# Side-chain replacements in a minibinder for holo-[acyl-carrier-protein] synthase

The target is bacterial holo-[acyl-carrier-protein] synthase.

Target sequence: MIKGLGTDIIEIDRIEKVFNRYGQKFLDRILSKSEQEYCLKYKNPVQHYAGRFAAKEAIVKALGTGIRKAVSWTDIEILNNNQGKPQVYLSPEVRSHFSDPIIHISISHSKKYATAVAIMEK

Starting binder sequence: MRTEEEVAEILQRNFGKYMTPSQIYFLADIMVDVSIDGSEEELMAYAAELFRNLRGDNPEIERLVQ

Here is the predicted structure of the unmutated complex.
Amino acid sequence: MIKGLGTDIIEIDRIEKVFNRYGQKFLDRILSKSEQEYCLKYKNPVQHYAGRFAAKEAIVKALGTGIRKAVSWTDIEILNNNQGKPQVYLSPEVRSHFSDPIIHISISHSKKYATAVAIMEK
Amino acid sequence: MRTEEEVAEILQRNFGKYMTPSQIYFLADIMVDVSIDGSEEELMAYAAELFRNLRGDNPEIERLVQ
């Protein structure tokens, strides 16, 4: 049963601007080491940073209002499976807090925007 | 130096109508990590600038930090 829904859209240029200003500190706040390594395999990693940023924002929205202490950005990991489909991995703390939710996501981008949708079910 | 929770409390009190809790803690986390400190007004101005860079102008937020 669907218990939550979230969406987000962000300008890729804004992610690039913040990354240029804060560098590694910005990436470390939003992406795990594994996610960063994955994104660096692409010619334009910033597009993939933006996609994951939008996806994590969407996931937090789907989990619900007022949950900041239970969810850090790095508590959410998005890695592609063997078929190239993004999969969501939640830290043990987050899984416990939300009673082991199932999260489905989709990520799209154009030249200028990255967008994501997240659906939480229990 | 303030903790992330102390910075987040300041941002929540002043921007809570215009930012989600996730956005507030994200901004607070960055600000503490880069050692931003100062008066409450200075913290608000920095957070508003970072939010603007990330999400674009919000007239209500900009009005609060004039």

Every structure and outcome here is a computed prediction, not a laboratory measurement.

## 1. Tryptophan in place of Tyr25

Tyr25, in the binder's second helix, only grazes target loop residues Arg68 and Lys69. With tryptophan here, predicted affinity stands level with that of the parent, meaning the best design so far. The larger ring rests against both residues, but apparently gains little from these flexible side chains. Tyrosine stays.

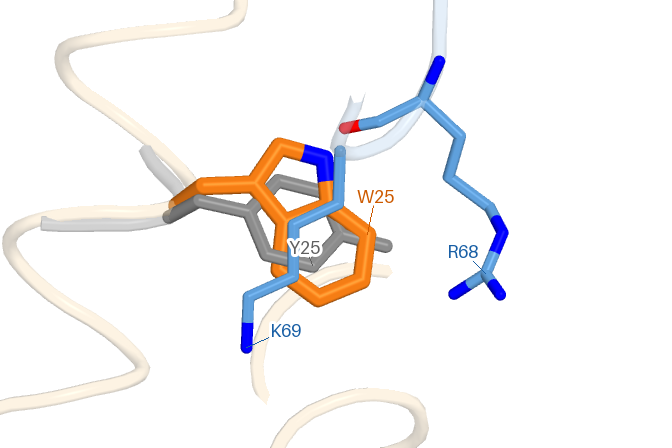
Tryptophan in place of Tyr25 beside target Arg68 and Lys69, with the old side chain gray, the new one orange and target residues blue. Dashes in these pictures mark polar contacts in a single prediction; the description keeps to bonds found in a majority of the models.

## 2. Aspartate in place of Glu49

Glu49, in the binder's third helix, forms a salt bridge with target Arg21. The aspartate candidate should bind about as well as the parent, by prediction. The bridge survives, suggesting that either acid can reach, and binder Tyr25 picks up contact with target Ala70. The parent is unchanged.

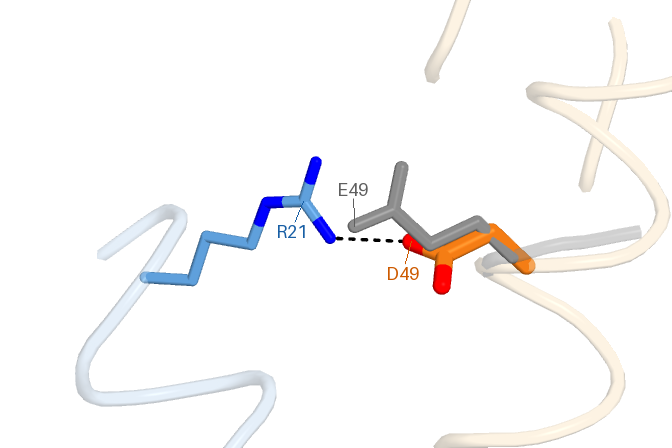
Aspartate in place of Glu49, with target Arg21.

## 3. Glutamate in place of Ser35

Binder Ser35 sits in a loop and has no steady partner on the target. Consider glutamate here, which is predicted to leave binding much as it is. The longer, charged side chain finds no lasting contact either, which probably explains the result. Serine is retained.

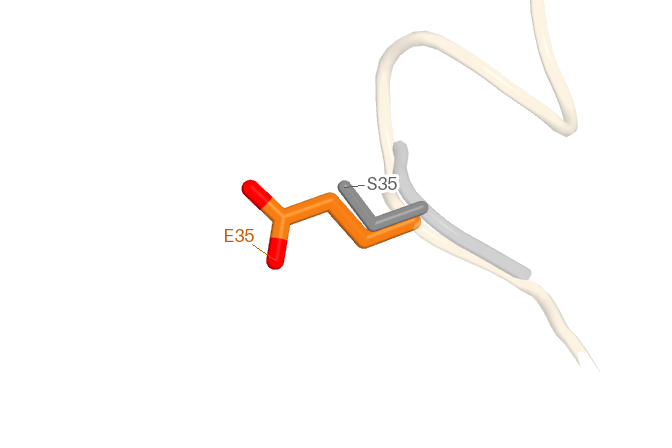
Glutamate in place of Ser35, with no target residue near enough to draw.

## 4. Phenylalanine in place of Tyr46, isoleucine in place of Gly56

Binder Tyr46, in the third helix, hydrogen-bonds to target Tyr22, while binder loop residue Gly56 brushes target Arg14. The bottom line on this pair is poorer predicted binding, and neither is kept.

No reliable pose emerges. Phenylalanine lacks the hydrogen-bonding hydroxyl, and isoleucine may strain a loop suited to glycine, but the two effects cannot be separated.

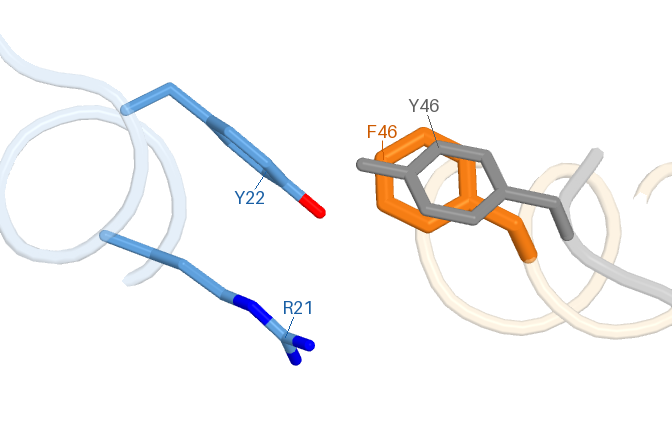
Phenylalanine in place of Tyr46, with target Arg21 and Tyr22.

## 5. Alanine in place of Leu50

Leu50, in the binder's third helix, lies against target Tyr22. Following its replacement with alanine, predicted binding is reduced, so leucine stays. The binder's placement becomes uncertain; a methyl group is probably too small to cover this hydrophobic surface.

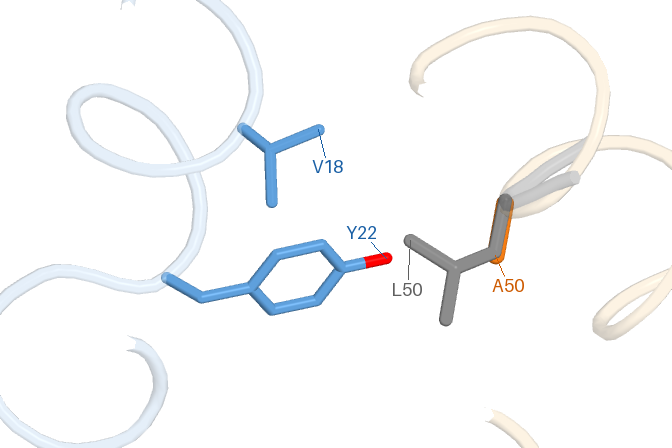
Alanine in place of Leu50, with target Val18 and Tyr22.

## 6. Alanine in place of Arg55

From the binder's third helix, Arg55 forms salt bridges with target Asp8 and Glu57 and hydrogen-bonds to the backbone of target Ile9. Computed affinity with alanine stands below the parent's, and the candidate is set aside. Its pose is unresolved, but alanine presumably gives up those interactions and offers little in return.

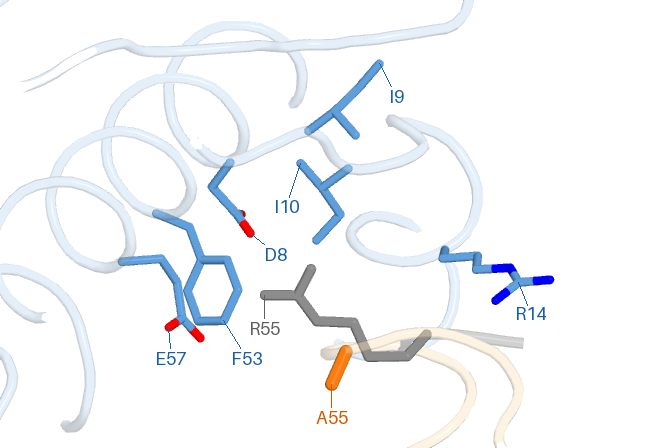
Alanine in place of Arg55, with target residues including Asp8, Ile9 and Glu57.

## 7. Asparagine in place of Arg55

The same arginine, reaching target Asp8, Ile9 and Glu57, now gives way to a neutral amide. This candidate is expected to bind less tightly than the parent and is dropped. No dependable structure results. Although polar, asparagine cannot form salt bridges and is probably too short to compensate through packing.

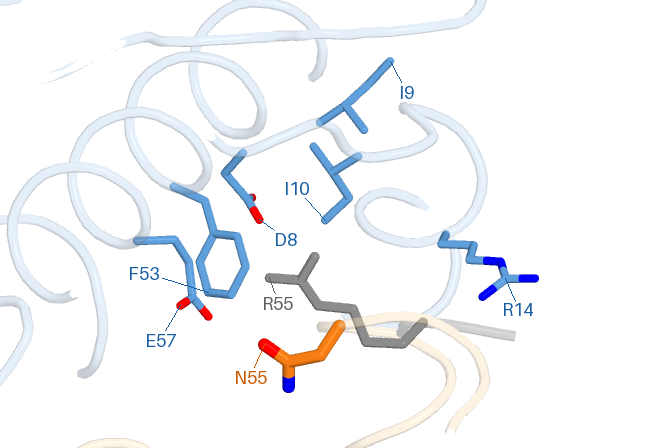
Asparagine in place of Arg55, with target residues including Asp8, Ile9 and Glu57.

## 8. Aspartate in place of Tyr25

Binder Tyr25 lightly touches target Arg68 and Lys69. Consider aspartate here, which tends to worsen binding in the prediction and is not kept. An acid might seem suited to these positive neighbors, and there is no trustworthy pose to explain the loss. Since tryptophan is tolerated, ring bulk may matter, or aspartate may destabilize the helix.

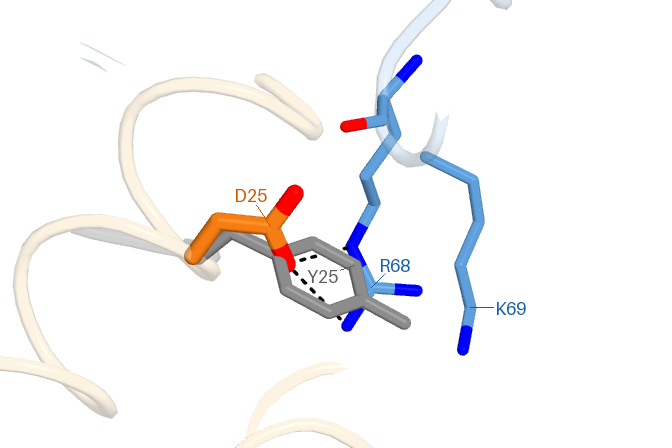
Aspartate in place of Tyr25, with target Arg68 and Lys69.

## 9. Tryptophan in place of Arg52

Arg52, in the binder's third helix, makes a backbone hydrogen bond to target Arg14. The verdict on tryptophan is poorer predicted binding, so arginine remains. The complex is too uncertain to read, and a backbone contact alone does not explain a side-chain preference.

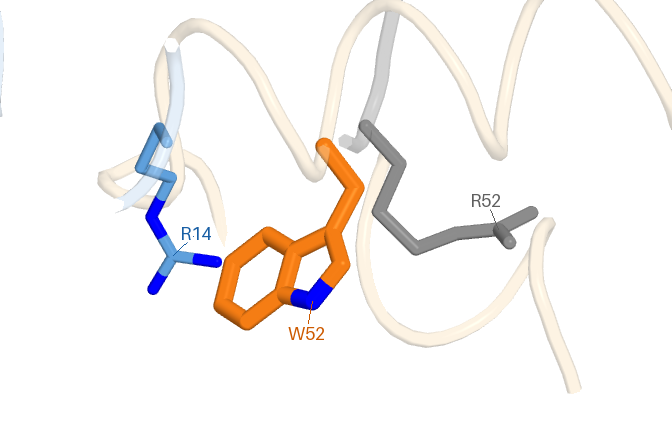
Tryptophan in place of Arg52, with target Arg14.

## 10. Phenylalanine in place of Arg55

An aromatic ring takes the place of the binder arginine that links to target Asp8, Ile9 and Glu57. Following this replacement, predicted binding is enhanced, and the candidate becomes the parent.

Phe55 packs against target Phe53, Glu57 and Trp73. Elsewhere, binder Ile30 meets target Phe26, binder Asn53 meets target Val18, and binder Asp57 forms a salt bridge with target Arg14. Taken with alanine and asparagine, this suggests that the site needs a sizable side chain, and that packing among aromatics can outweigh arginine's polar bonds.

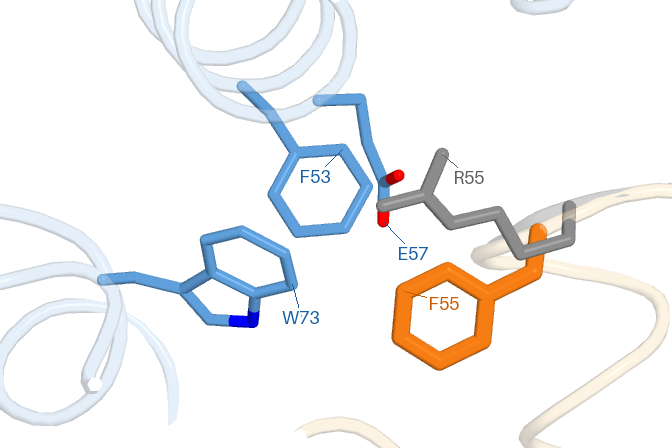
Phenylalanine in place of Arg55, with the old binder laid onto the new pose beside target Phe53, Glu57 and Trp73.

## 11. Methionine in place of Leu54

In the new parent, third-helix Leu54 nestles against target Val18, Phe26 and Phe53. Modelled affinity with methionine stands below the parent's, so leucine stays. No clear binding arrangement appears. Both residues are hydrophobic, so the difference may lie in leucine's branched shape and lower flexibility.

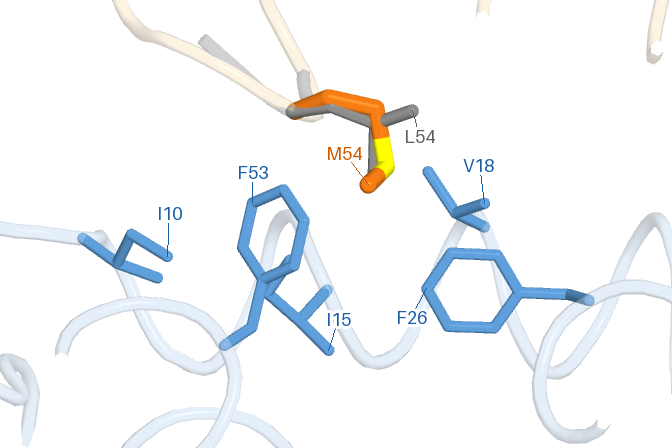
Methionine in place of Leu54, with target residues including Val18, Phe26 and Phe53.

## 12. Glutamine in place of Tyr46

Binder Tyr46 now hydrogen-bonds to target Arg21. The glutamine candidate is expected to bind more tightly than the parent and is carried forward.

Gln46 hydrogen-bonds to target Tyr22, perhaps because a flexible amide fits here more easily than a rigid ring. The second helix also adjusts: binder Asp29 gains a salt bridge and a backbone hydrogen bond to target Lys25, and binder Ile30 touches target Arg29. Binder Asp33 loses its backbone bond to Lys25 and its bridge to Arg29.

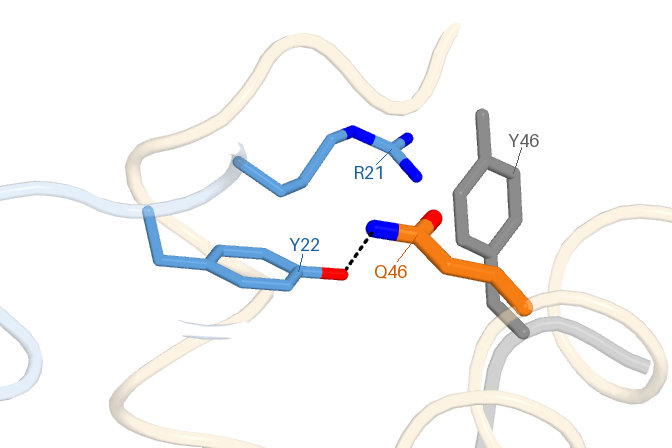
Glutamine in place of Tyr46, with target Arg21 and Tyr22.

## 13. Histidine in place of Phe26

The binder's Phe26, in its second helix, contacts the target's Phe26, Arg29, Ile30 and Trp73. Consider histidine, which is predicted to worsen binding and is not adopted.

His26 still touches target Trp73 and hydrogen-bonds to the backbone of target Val71, but the pose shifts. Despite some new contacts elsewhere, binder Asp29 and Asp33 both lose their salt bridges to target Lys25. This largely hydrophobic patch seems to prefer a nonpolar ring.

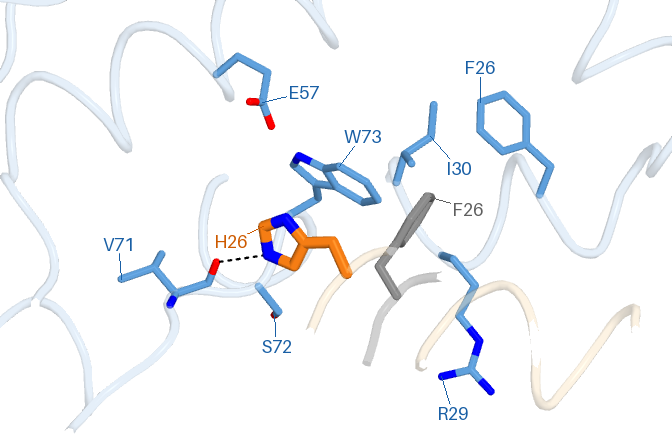
Histidine in place of binder Phe26, with target residues including Phe26, Val71 and Trp73.

## 14. Alanine in place of Asn53

Asn53, in the binder's third helix, leans on target Arg14 and Val18. The bottom line on alanine is poorer computed binding, so asparagine stays.

Ala53 reaches only Arg14, and the binder shifts. Some contacts form, but binder Phe26 parts from target Phe26 and Arg29. Asparagine's extra length may help hold the binder in position.

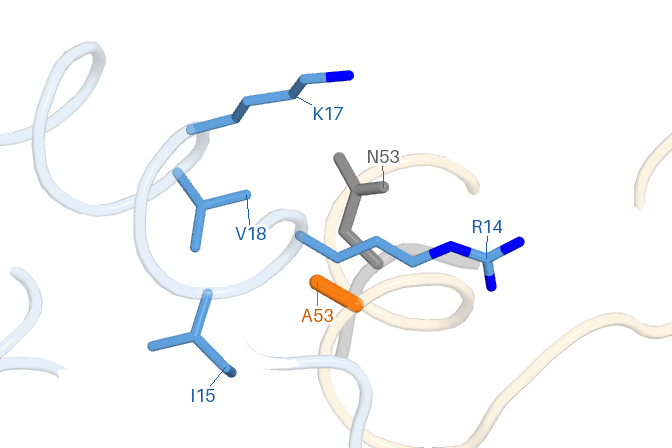
Alanine in place of Asn53, with target Arg14, Ile15, Lys17 and Val18.

## 15. Alanine in place of Asp33, glutamate in place of Ser35

Binder Asp33, in the second helix, packs against target Lys25 and forms a salt bridge with it, while binder Ser35 still lacks a steady partner. Following both replacements, modelled binding is enhanced, and this candidate becomes the parent.

Glu35 takes over the bridge to Lys25, and Ala33 rests on target Arg29. Binder Val34 gains target Lys25 and Phe26, and binder Ile36 gains target Tyr22, though binder Phe26 loses some packing. Moving the negative charge into the loop may let this stretch sit closer. Glu35 alone was neutral in an earlier parent and Ala33 is untested alone, so neither earns separate credit.

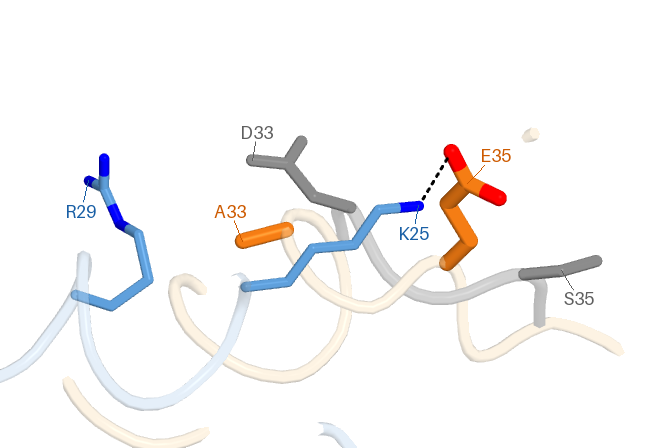
Alanine in place of Asp33 and glutamate in place of Ser35, with the old binder laid onto the new pose beside target Lys25 and Arg29.

## 16. Tyrosine in place of Ile30, lysine in place of Ala33

In the binder's second helix, Ile30 sits against target Phe26 and Trp73, and Ala33 against target Arg29. Predicted affinity after both replacements stands far below the parent's, and both are discarded.

The binder has no well-defined placement. Tyrosine may crowd the aromatic patch, and lysine may be repelled by target Lys25 and Arg29; either or both could be responsible.

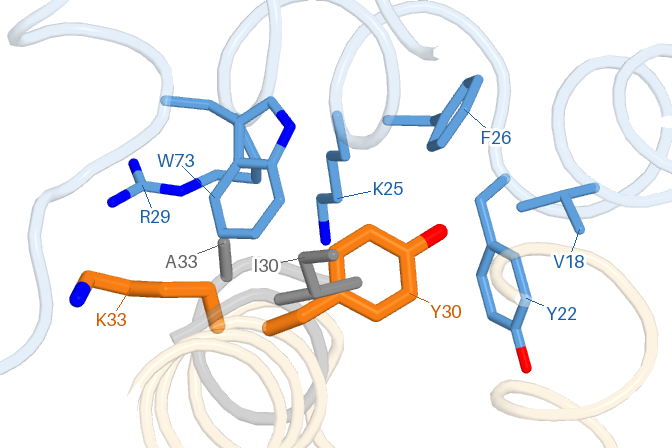
Tyrosine in place of Ile30 and lysine in place of Ala33, with target residues including Lys25, Phe26, Arg29 and Trp73.

## 17. Serine in place of Asp29, isoleucine in place of Leu54

Binder Asp29 forms a salt bridge from the second helix to target Arg29, and binder Leu54 contacts target Phe26 and Phe53. This candidate is expected to bind less tightly than the parent, which is retained.

Ser29 hydrogen-bonds to Arg29 and Ile54 keeps leucine's partners. Binder Phe55 regains target Phe53, while binder Val34 loses target Phe26. The cost could come from the lost charge pair, the altered branching at position 54, or both.

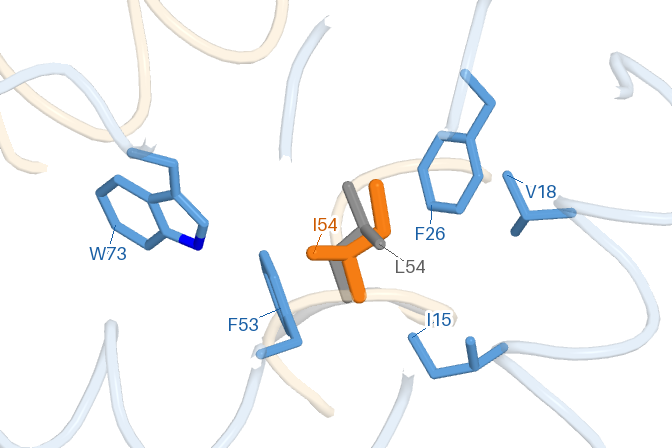
Isoleucine in place of Leu54, with target residues including Phe26 and Phe53.

## What this target wants from a binder

The best design is candidate 15, predicted to bind far better than the start, with a confidently modelled interface. It carries Ala33, Glu35, Gln46 and Phe55.

Final binder sequence: MRTEEEVAEILQRNFGKYMTPSQIYFLADIMVAVEIDGSEEELMAQAAELFRNLFGDNPEIERLVQ

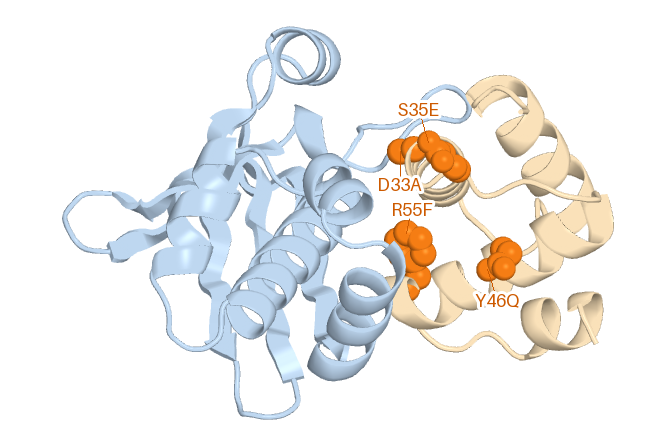
The final complex, with the target pale blue, the binder pale orange and side chains that differ from the start as orange spheres.

The predictions favor a hydrophobic center, with binder Phe26, Ile30, Leu54 and Phe55 covering the target's Phe26, Phe53 and Trp73. Beside it, binder Val34 and Ile36 cover target Tyr22, while binder Leu50 and Asn53 reach target Val18. Glutamine is preferred to tyrosine at binder position 46, although its hydrogen bond does not persist in the final complex.

Around the edge, they favor acids facing the target's positive residues: binder Asp29 with Arg29, Glu35 with Lys25, Asp57 with Arg14, and either acid at position 49 with Arg21. Glu35 is favored in combination with a small, neutral Ala33.

In the binder, the predictions argue against shrinking positions 50, 53 or 55, and against aspartate at 25, histidine at 26, tryptophan at 52 or methionine at 54. They also disfavor Phe46 with Ile56, Ser29 with Ile54 and, most strongly, Tyr30 with Lys33, each judged only as a pair.